A phenylalanine on a helix, with an aspartate beside it and arginines a turn further on, marks this site on a DUF6922 domain-containing protein from Pirellulales. The binder is a nanobody, numbered sequentially along its chain rather than by an antibody scheme. All structures and all shifts in binding described here come from computation, and none was checked by experiment.

Target: MPELLRPLFWDCEFDQLSWQEHRDFVTRRILSVGTWESICWLRTRLSDSALREWIERRQGRGLSAQQLRFWELVLDLPSKMVDTWLVSPGRSTWQESSRG

Starting nanobody: QVQLQESGGGLVQAGDSLRLSCTTSGSLSVINIVGWFRQAPGEEREFGASINRGGTTNYADSVKGRFTISRDNAKNTVYLQMNSLKAEDTAVYYCAAGFTLYGTSEDDYDYWGQGTQVTVSS

Co-folded model of the target and the binder:
Amino acid sequence: MPELLRPLFWDCEFDQLSWQEHRDFVTRRILSVGTWESICWLRTRLSDSALREWIERRQGRGLSAQQLRFWELVLDLPSKMVDTWLVSPGRSTWQESSRG
Amino acid sequence: QVQLQESGGGLVQAGDSLRLSCTTSGSLSVINIVGWFRQAPGEEREFGASINRGGTTNYADSVKGRFTISRDNAKNTVYLQMNSLKAEDTAVYYCAAGFTLYGTSEDDYDYWGQGTQVTVSS
């Protein structure tokens, strides 16, 4: 994993992370709180269609409403599909709505 | 990718005990949190219990005092000891792993097992 990613993984043992074993976690962190540089790196590992499929497979889970609307625009996700994910019963299991 | 495998599910009587196991393909020393969730038919999946790398545990109110979560790092395994089982505990139990320090939401967990059925008859 490149050193430019280290600041994004403050809460774990960065030197023990690998793309091969922790791909889903690394992808989620970069899509959530990534810098421009980390997003560019991620796009060297996953195509835009692979990123769309990654988000679709998870039905947008792990991303806030604001993050999903951002990636909807950047990755051209179908807005009706994103709308469906944002109102899913399991998405807001605790008492607060997402502010994005 | 990290893979999780649950075992130990089955059919038991109310009042009985059962121990679930969750074995990880990766070292538990890298995974910050392991949790157990459960889903009854027609319901949303709900948090049951979690344990982090530091040994800090968290329990949903519905299972507190009856369920105990523990970990064995040498075996890369997390256990859920379920005592005084009730019919309401009937569900598919899922093991999940993540990289946050605290997590009661499904969104805090990146890796999921396929689930093991627990059925408690009266």
């Amino acid at each position: 994993m490149p050193e430019l990613l280290r600041p994004l993984f403050w809460d774990c043992e960065f030197d023990q992370l690998s793309w091969q074993e922790h791909r889903d976690f690394v992808t989620r962190r970069i899509l959530s709180v990534g810098t421009w540089e980390s997003i560019c790196w991620l796009r060297t590992r996953l195509s835009d269609s692979a990123l769309r499929e990654w988000i679709e497979r998870r039905q947008g889970r792990g991303l806030s409403a604001q993050q999903l609307r951002f990636w909807e625009l950047v990755l051209d996700l179908p807005s009706k599909m994103v709308d469906t994910w944002l109102v899913s019963p399991g998405r807001s299991t605790w008492q607060e709505s997402s502010r994005g | 990718q990290v893979q999780l495998q649950e075992s130990g599910g089955g059919l038991v009587q109310a009042g009985d005990s059962l121990r679930l196991s969750c074995t990880t393909s990766g070292s538990l020393s890298v995974i910050n949190i392991v949790g157990w969730f459960r889903q009854a038919p027609g319901e949303e999946r709900e948090f049951g219990a979690s344990i982090n790398r530091g040994g800090t545990t968290n329990y949903a109110d519905s299972v507190k005092g009856r369920f105990t979560i523990s970990r064995d790092n040498a075996k890369n395994t997390v256990y859920l000891q379920m005592n005084s089982l009730k019919a309401e505990d009937t569900a598919v139990y899922y093991c999940a792993a993540g990289f946050t320090l605290y997590g009661t939401s499904e969104d805090d967990y990146d890796y999921w097992g396929q689930g093991t059925q627990v059925t408690v008859s009266s």

Every trial edits the incumbent, the best nanobody so far, and is compared with it.

What does Gly98Ser/Phe99Met do in CDR3, the third binding loop? Gly98 has no lasting contact with the target, while Phe99 rests against target His22 and Phe25.

Prediction: Affinity is higher, and this design becomes the incumbent. Met99 keeps both partners and Ser98 gains none, but the binder's Thr100 now meets target Asp11 and Phe25, and its Leu101 meets Asp11. A flexible methionine may let the loop settle closer, though either edit could be responsible.

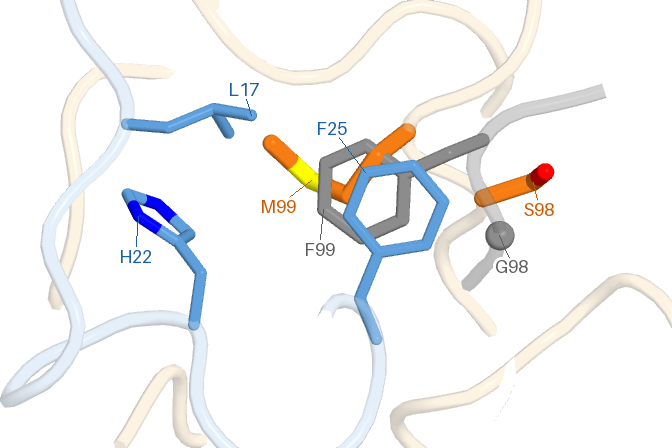
Phe99Met and Gly98Ser near target Leu17, His22 and Phe25, with old side chains gray, new ones orange and target residues blue. Dashes in these pictures mark polar contacts in a single prediction; only those that persist from model to model count as bonds in the text.

How does Leu101Ser/Tyr111Trp fare? Leu101 touches target Asp11. Tyr111, also in CDR3, lies against target Asp24 and Phe25 and hydrogen-bonds to the backbone of His22 and Phe25.

Prediction: The pair is strongly deleterious, and no reliable binding arrangement emerges. Tryptophan is bulkier and lacks tyrosine's hydroxyl, a plausible cause that this trial cannot separate from the serine.

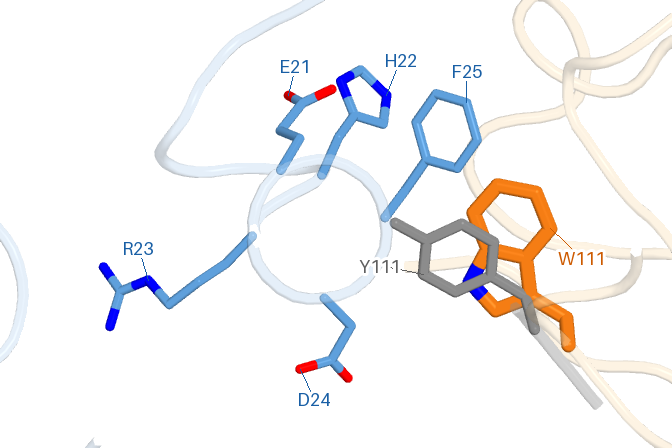
Tyr111Trp beside target residues Glu21 through Phe25.

What about Thr100Gly/Leu101Ser? Thr100 sits against target Asp11 and Phe25, and Leu101 against Asp11.

Prediction: The edits stabilize the complex and are carried forward. Gly100 only grazes the target, but Ser101 hydrogen-bonds to target Asp11 through both backbone and side chain, and the binder's Met99 reaches target Leu17. A hydroxyl suits a carboxylate better than leucine does, and glycine may give the loop room to approach.

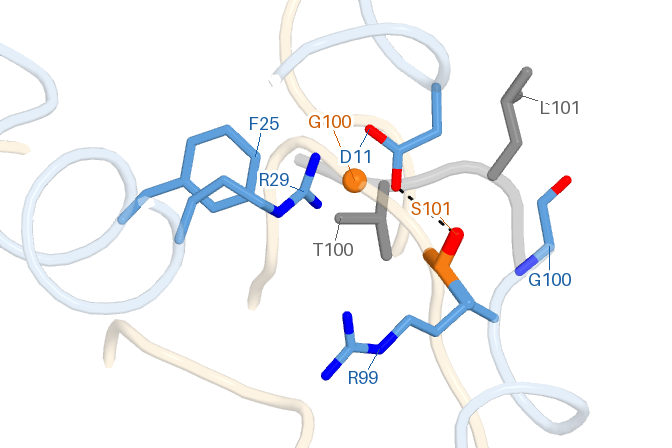
Thr100Gly and Leu101Ser with target Asp11, Phe25 and Arg29.

What follows from Tyr111Arg? The tyrosine touches target His22, Asp24 and Phe25 and bonds to the backbone there.

Prediction: Affinity is much lower. Arg111 forms a salt bridge with target Asp24 but gives up the tyrosine's packing and backbone bonds, and the binder's Asp110 loses its salt bridge to target Arg58. An exposed charge pair seems a poor substitute for a fitted ring.

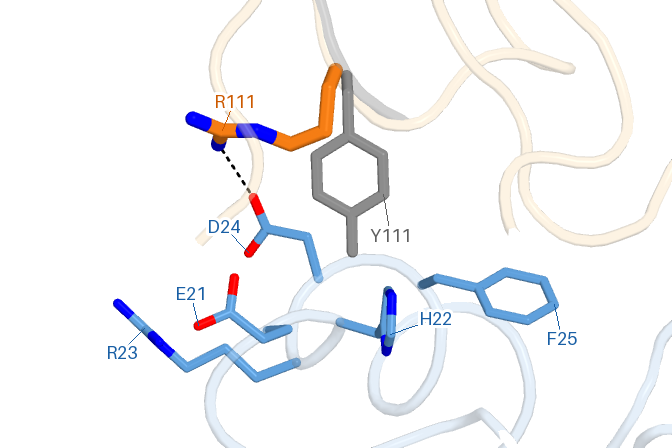
Tyr111Arg with target His22, Asp24 and Phe25.

Does Tyr102Leu matter, given that this CDR3 tyrosine has no persistent target contact?

Prediction: The edit is beneficial and joins the incumbent. Leu102 has no persistent contact either. Elsewhere, the binder's Asn32 bonds to the backbone of target Asp11 and Ser101 packs against that aspartate, while Asp110 loses packing on target Arg28 and a salt bridge with Arg58. The effect is probably indirect, through loop shape.

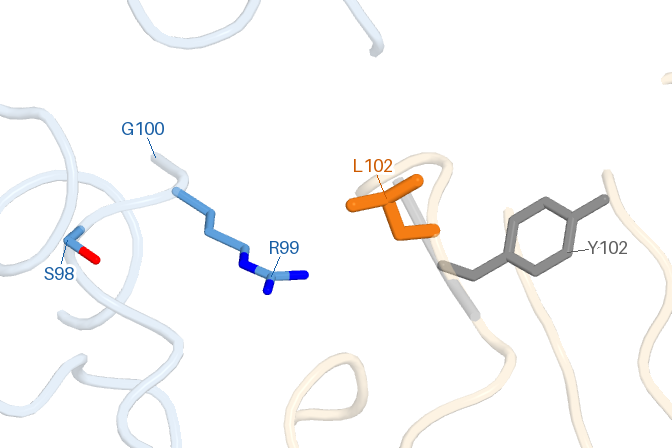
Tyr102Leu near target Ser98, Arg99 and Gly100.

How does the complex respond to Ser29Gln/Tyr111Lys? Ser29, in CDR1, brushes target Glu13 and Gln16, and Tyr111 holds its place on target Asp24 and Phe25.

Prediction: It is greatly destabilized. Gln29 finds no regular partner, and Lys111 pairs with target Asp24. The binder's Asn32 loses its bond to target Asp11, and Met99 leaves target Leu17. The resemblance to the arginine trial suggests that losing the tyrosine is the main cost.

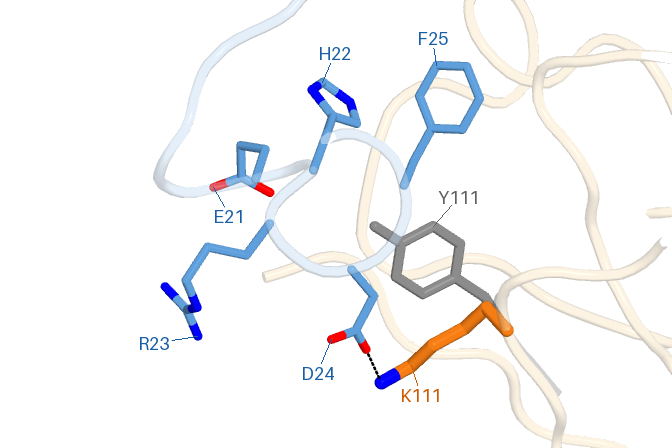
Tyr111Lys alongside target His22, Asp24 and Phe25.

What happens with Ser98Asp/Ser101Pro? Ser98 just reaches target Phe25 and Arg28, while Ser101 hydrogen-bonds to target Asp11.

Prediction: Affinity is lower. Asp98 gains packing on target Phe25 and a salt bridge with Arg28, but Pro101 merely touches Asp11. Proline has neither a hydroxyl nor a backbone NH to donate, and that loss may outweigh the new charge pair.

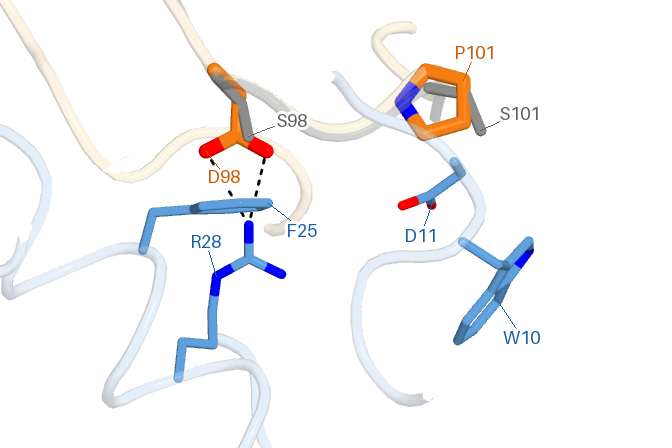
Ser98Asp and Ser101Pro with target Asp11, Phe25 and Arg28.

And Met99Asp/Ser101Pro? Met99 nestles among target Leu17, His22 and Phe25, and Ser101 is bonded to target Asp11.

Prediction: This combination is highly deleterious. The nanobody shifts, bringing Pro101 onto target Cys12, Leu17 and Phe25. Asp99 bonds to the target backbone from Arg23 to Phe25, but it and the binder's Asp110 both lie near the negative target Asp24. Charge repulsion and lost nonpolar packing probably add to any cost of the proline.

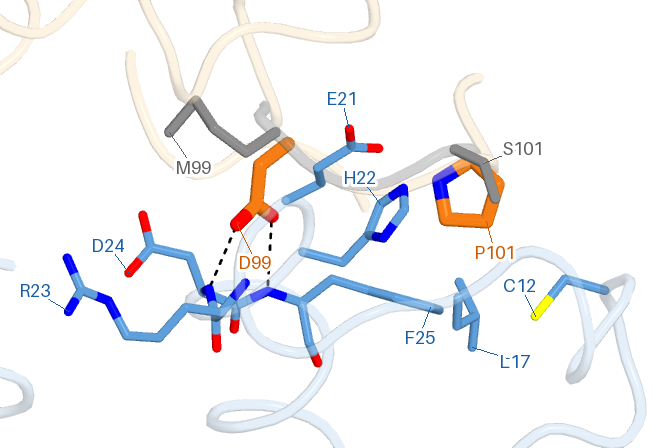
Met99Asp and Ser101Pro with target Leu17, Asp24 and Phe25, the old binder laid onto the new pose.

What is the effect of Ser101Tyr/Asp110Tyr? Ser101 bonds to target Asp11, and Asp110, in CDR3, touches target Phe25 and forms a salt bridge with Arg28.

Prediction: Affinity is far lower, and the nanobody's placement becomes uncertain. Large rings may crowd places that held small polar groups, and tyrosine cannot replace the salt bridge. Neither edit can be singled out.

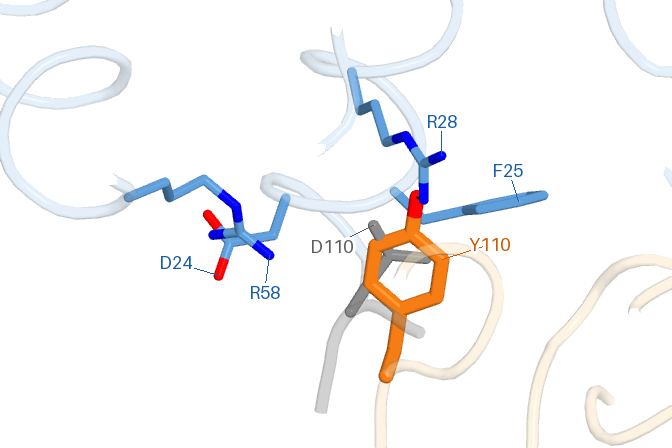
Asp110Tyr among target Asp24, Phe25, Arg28 and Arg58.

Where does Arg53Ile/Asp107Asn lead? Arg53, in CDR2, skims target Asp11, Cys12 and Glu13, while Asp107, in CDR3, lies against target Arg61 and Gly62.

Prediction: The edits destabilize the complex. Ile53 makes no sustained contact, and Asn107 keeps only target Gly62. Each edit removes a charge that complements the nearby target surface, so weaker electrostatic attraction is a reasonable guess.

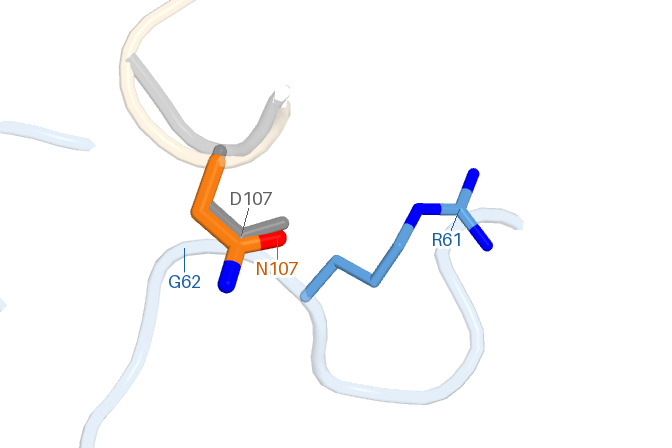
Asp107Asn beside target Arg61 and Gly62.

What comes of Asp107Asn/Tyr111Ser? Asp107 meets target Arg61 and Gly62, and Tyr111 packs and bonds around target Phe25.

Prediction: Affinity drops sharply, leaving no dependable model of the interface. Asn107 was part of a milder decline in the previous trial, so suspicion falls on Ser111, whose hydroxyl probably sits on too short a side chain to reach where tyrosine's does.

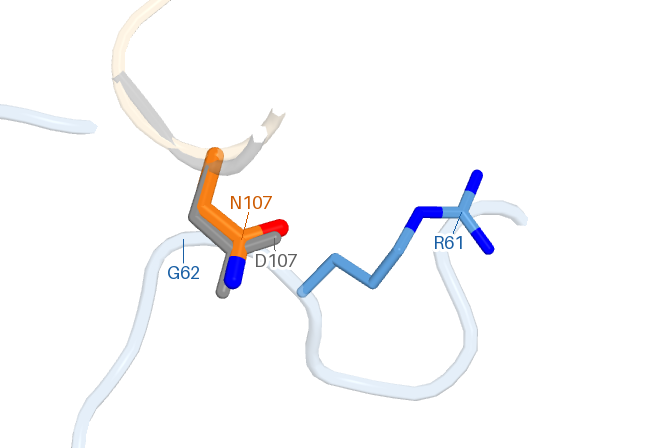
Asp107Asn with target Arg61 and Gly62.

How does Gly100Ile compare? The glycine makes only glancing contact with target Asp11, Cys12, Phe25 and Arg29.

Prediction: It is strongly deleterious. Ile100 packs against target Asp11 and Phe25, yet the binder's Asn32 loses its bond to Asp11 and Met99 loses target Leu17. Like the earlier threonine, a branched side chain here may hold neighboring residues away from their partners.

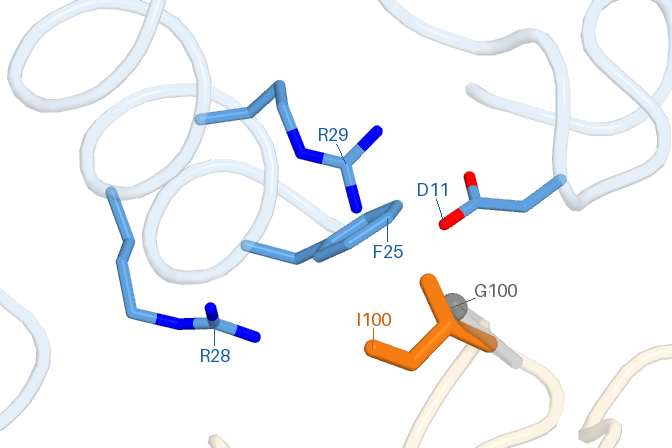
Gly100Ile among target Asp11, Phe25, Arg28 and Arg29.

What does Ser98Ala/Tyr111Trp bring? Ser98 lightly touches target Phe25 and Arg28, and Tyr111 bonds to the backbone of target His22 and Phe25.

Prediction: The complex is severely destabilized and has no well-defined arrangement. Tryptophan has now given this result with different companion edits, suggesting that aromatic character alone is insufficient at position 111.

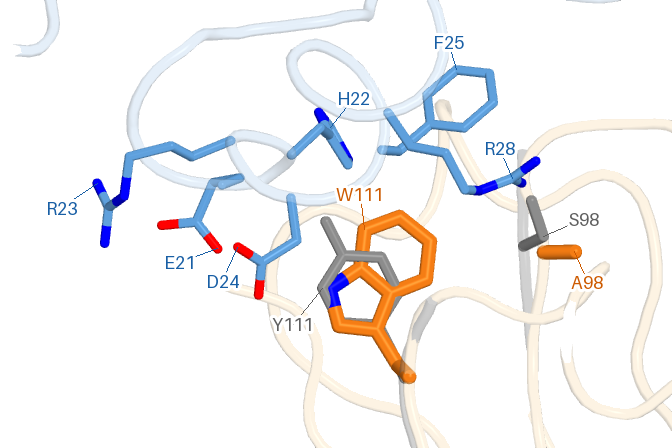
Tyr111Trp and Ser98Ala with target His22, Phe25 and Arg28, the variant laid onto the earlier design's pose.

What does Tyr111Asn do on its own? The tyrosine ring lies over target Asp24 and Phe25, with hydrogen bonds to the adjacent backbone.

Prediction: Affinity is much lower. Asn111 holds no lasting contact, and the binder's Asn32 loses its bond to target Asp11. Asparagine can hydrogen-bond, but apparently lacks the reach and flat surface needed here.

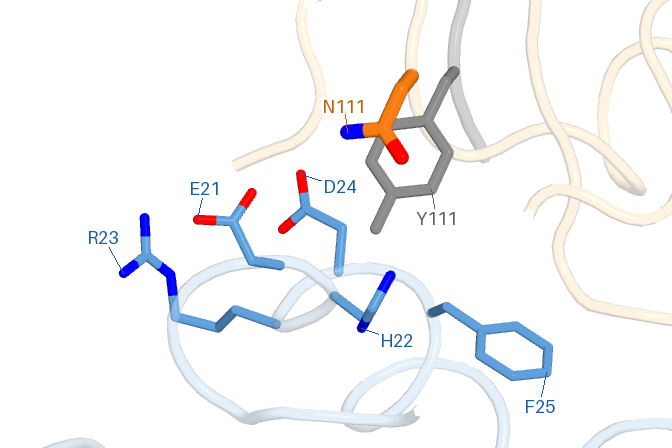
Tyr111Asn next to target residues Glu21 through Phe25.

How is binding affected by Arg53Val/Met99Tyr? Arg53 grazes the target from Asp11 to Glu13, and Met99 contacts target Leu17, His22 and Phe25.

Prediction: The pair is markedly deleterious. Val53 has no stable contact, and Tyr99 retains target His22 and Phe25 but not Leu17. The binder's Val2 loses its backbone bond with target Glu21, although its Glu106 gains a salt bridge to target Arg61. A rigid ring may fit less well than methionine, but the missing arginine could also contribute.

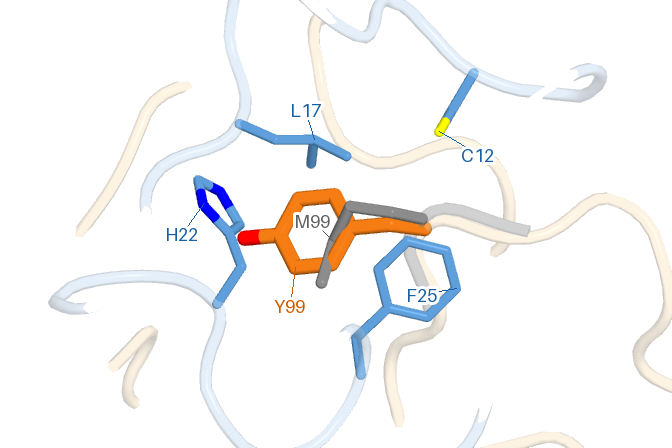
Met99Tyr with target Cys12, Leu17, His22 and Phe25.

What results from Ser29His/Tyr111Thr? Ser29 sits at the edge of target Glu13 and Gln16, and Tyr111 rests on target Asp24 and Phe25.

Prediction: The edits greatly destabilize the complex. His29 packs against target Gln16, but Thr111 scarcely reaches Phe25, and the binder's Asn32 and Ser101 each lose a hydrogen bond to target Asp11. The added CDR1 contact seems unable to offset the missing tyrosine.

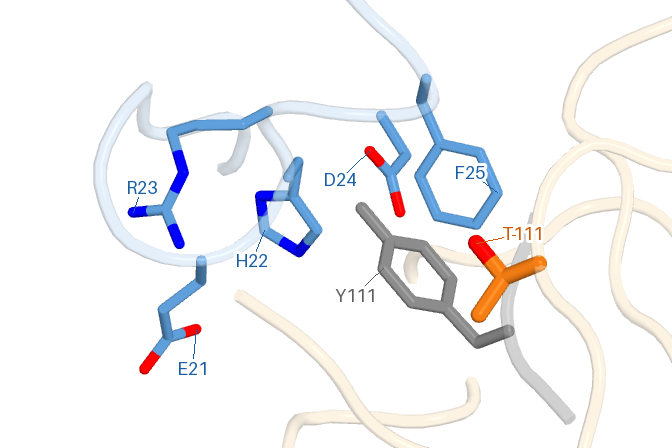
Tyr111Thr near target His22, Asp24 and Phe25.

What changes with Asn32Leu? This CDR1 asparagine hydrogen-bonds to the backbone of target Asp11.

Prediction: Affinity is far lower. Leu32 is similar in size but cannot make the bond, and it hardly touches the aspartate. The binder's Ser101 also loses its bonds and packing there, suggesting that Asn32 helps hold CDR3 against this target loop.

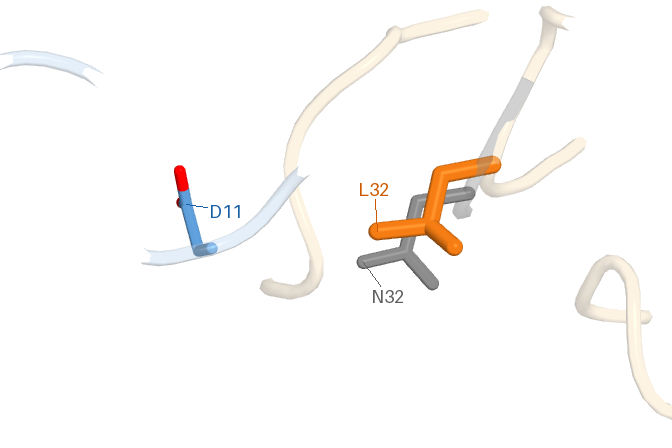
Asn32Leu beside target Asp11.

What does Met99Phe/Ser101Glu do? Met99 packs among target Leu17, His22 and Phe25, and Ser101 bonds to target Asp11 through backbone and side chain.

Prediction: The change is strongly deleterious. Phe99 keeps methionine's partners, whereas Glu101 keeps the backbone bond but not the side-chain bond, and the binder's Asn32 also loses its bond to target Asp11. Placing one carboxylate beside another is the likelier cause, though the edits are not tested separately.

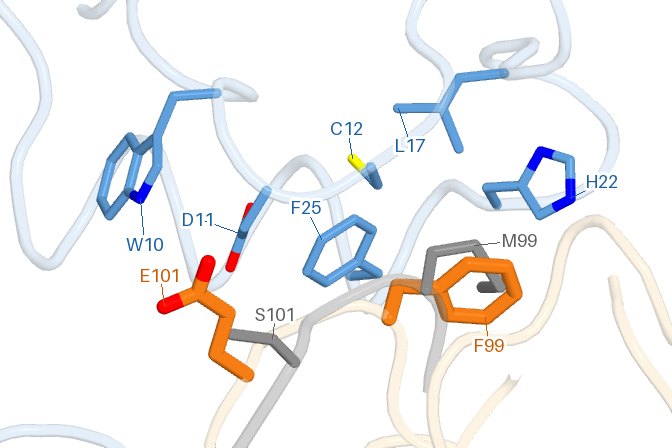
Met99Phe and Ser101Glu with target Asp11, Leu17, His22 and Phe25.

The best design overall carries Gly98Ser/Phe99Met/Thr100Gly/Leu101Ser/Tyr102Leu. Its predicted affinity is much higher than the starting nanobody's, and its interface is modelled with confidence.

Final nanobody: QVQLQESGGGLVQAGDSLRLSCTTSGSLSVINIVGWFRQAPGEEREFGASINRGGTTNYADSVKGRFTISRDNAKNTVYLQMNSLKAEDTAVYYCAASMGSLGTSEDDYDYWGQGTQVTVSS

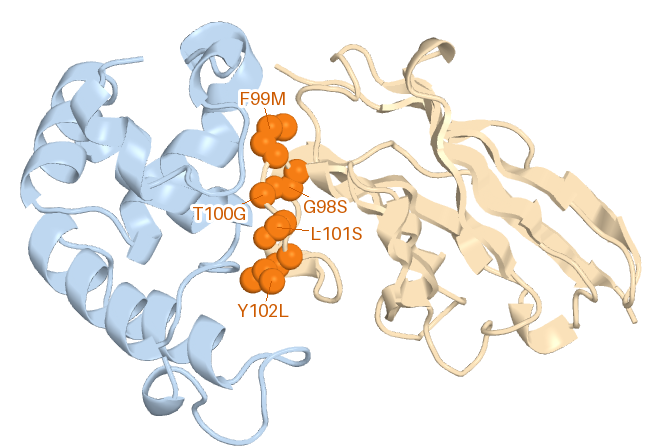
The whole final complex, with the target pale blue, the binder pale orange and side chains that differ from the start as orange spheres.

Around target His22, Asp24 and Phe25, the predictions favor tyrosine at binder position 111, which combines ring packing with hydrogen bonds to the backbone. They favor a flexible nonpolar side chain such as methionine at binder position 99, reaching target Leu17. At target Asp11 they favor small neutral donors, the binder's Asn32 and Ser101, with glycine at 100 and leucine at 102 probably helping to shape the loop.

The favored design also keeps the binder's Gln1 and Val2 bonded along the target's Glu21 to Asp24 stretch, Asp110 paired with target Arg28, Asp107 beside target Arg61, and Arg53 near the acidic loop, though none is tested alone. The predictions argue against replacing Tyr111 or Asn32, adding a branched side chain at 100, putting proline or tyrosine at 101, and bringing acidic side chains close to target Asp11 or Asp24.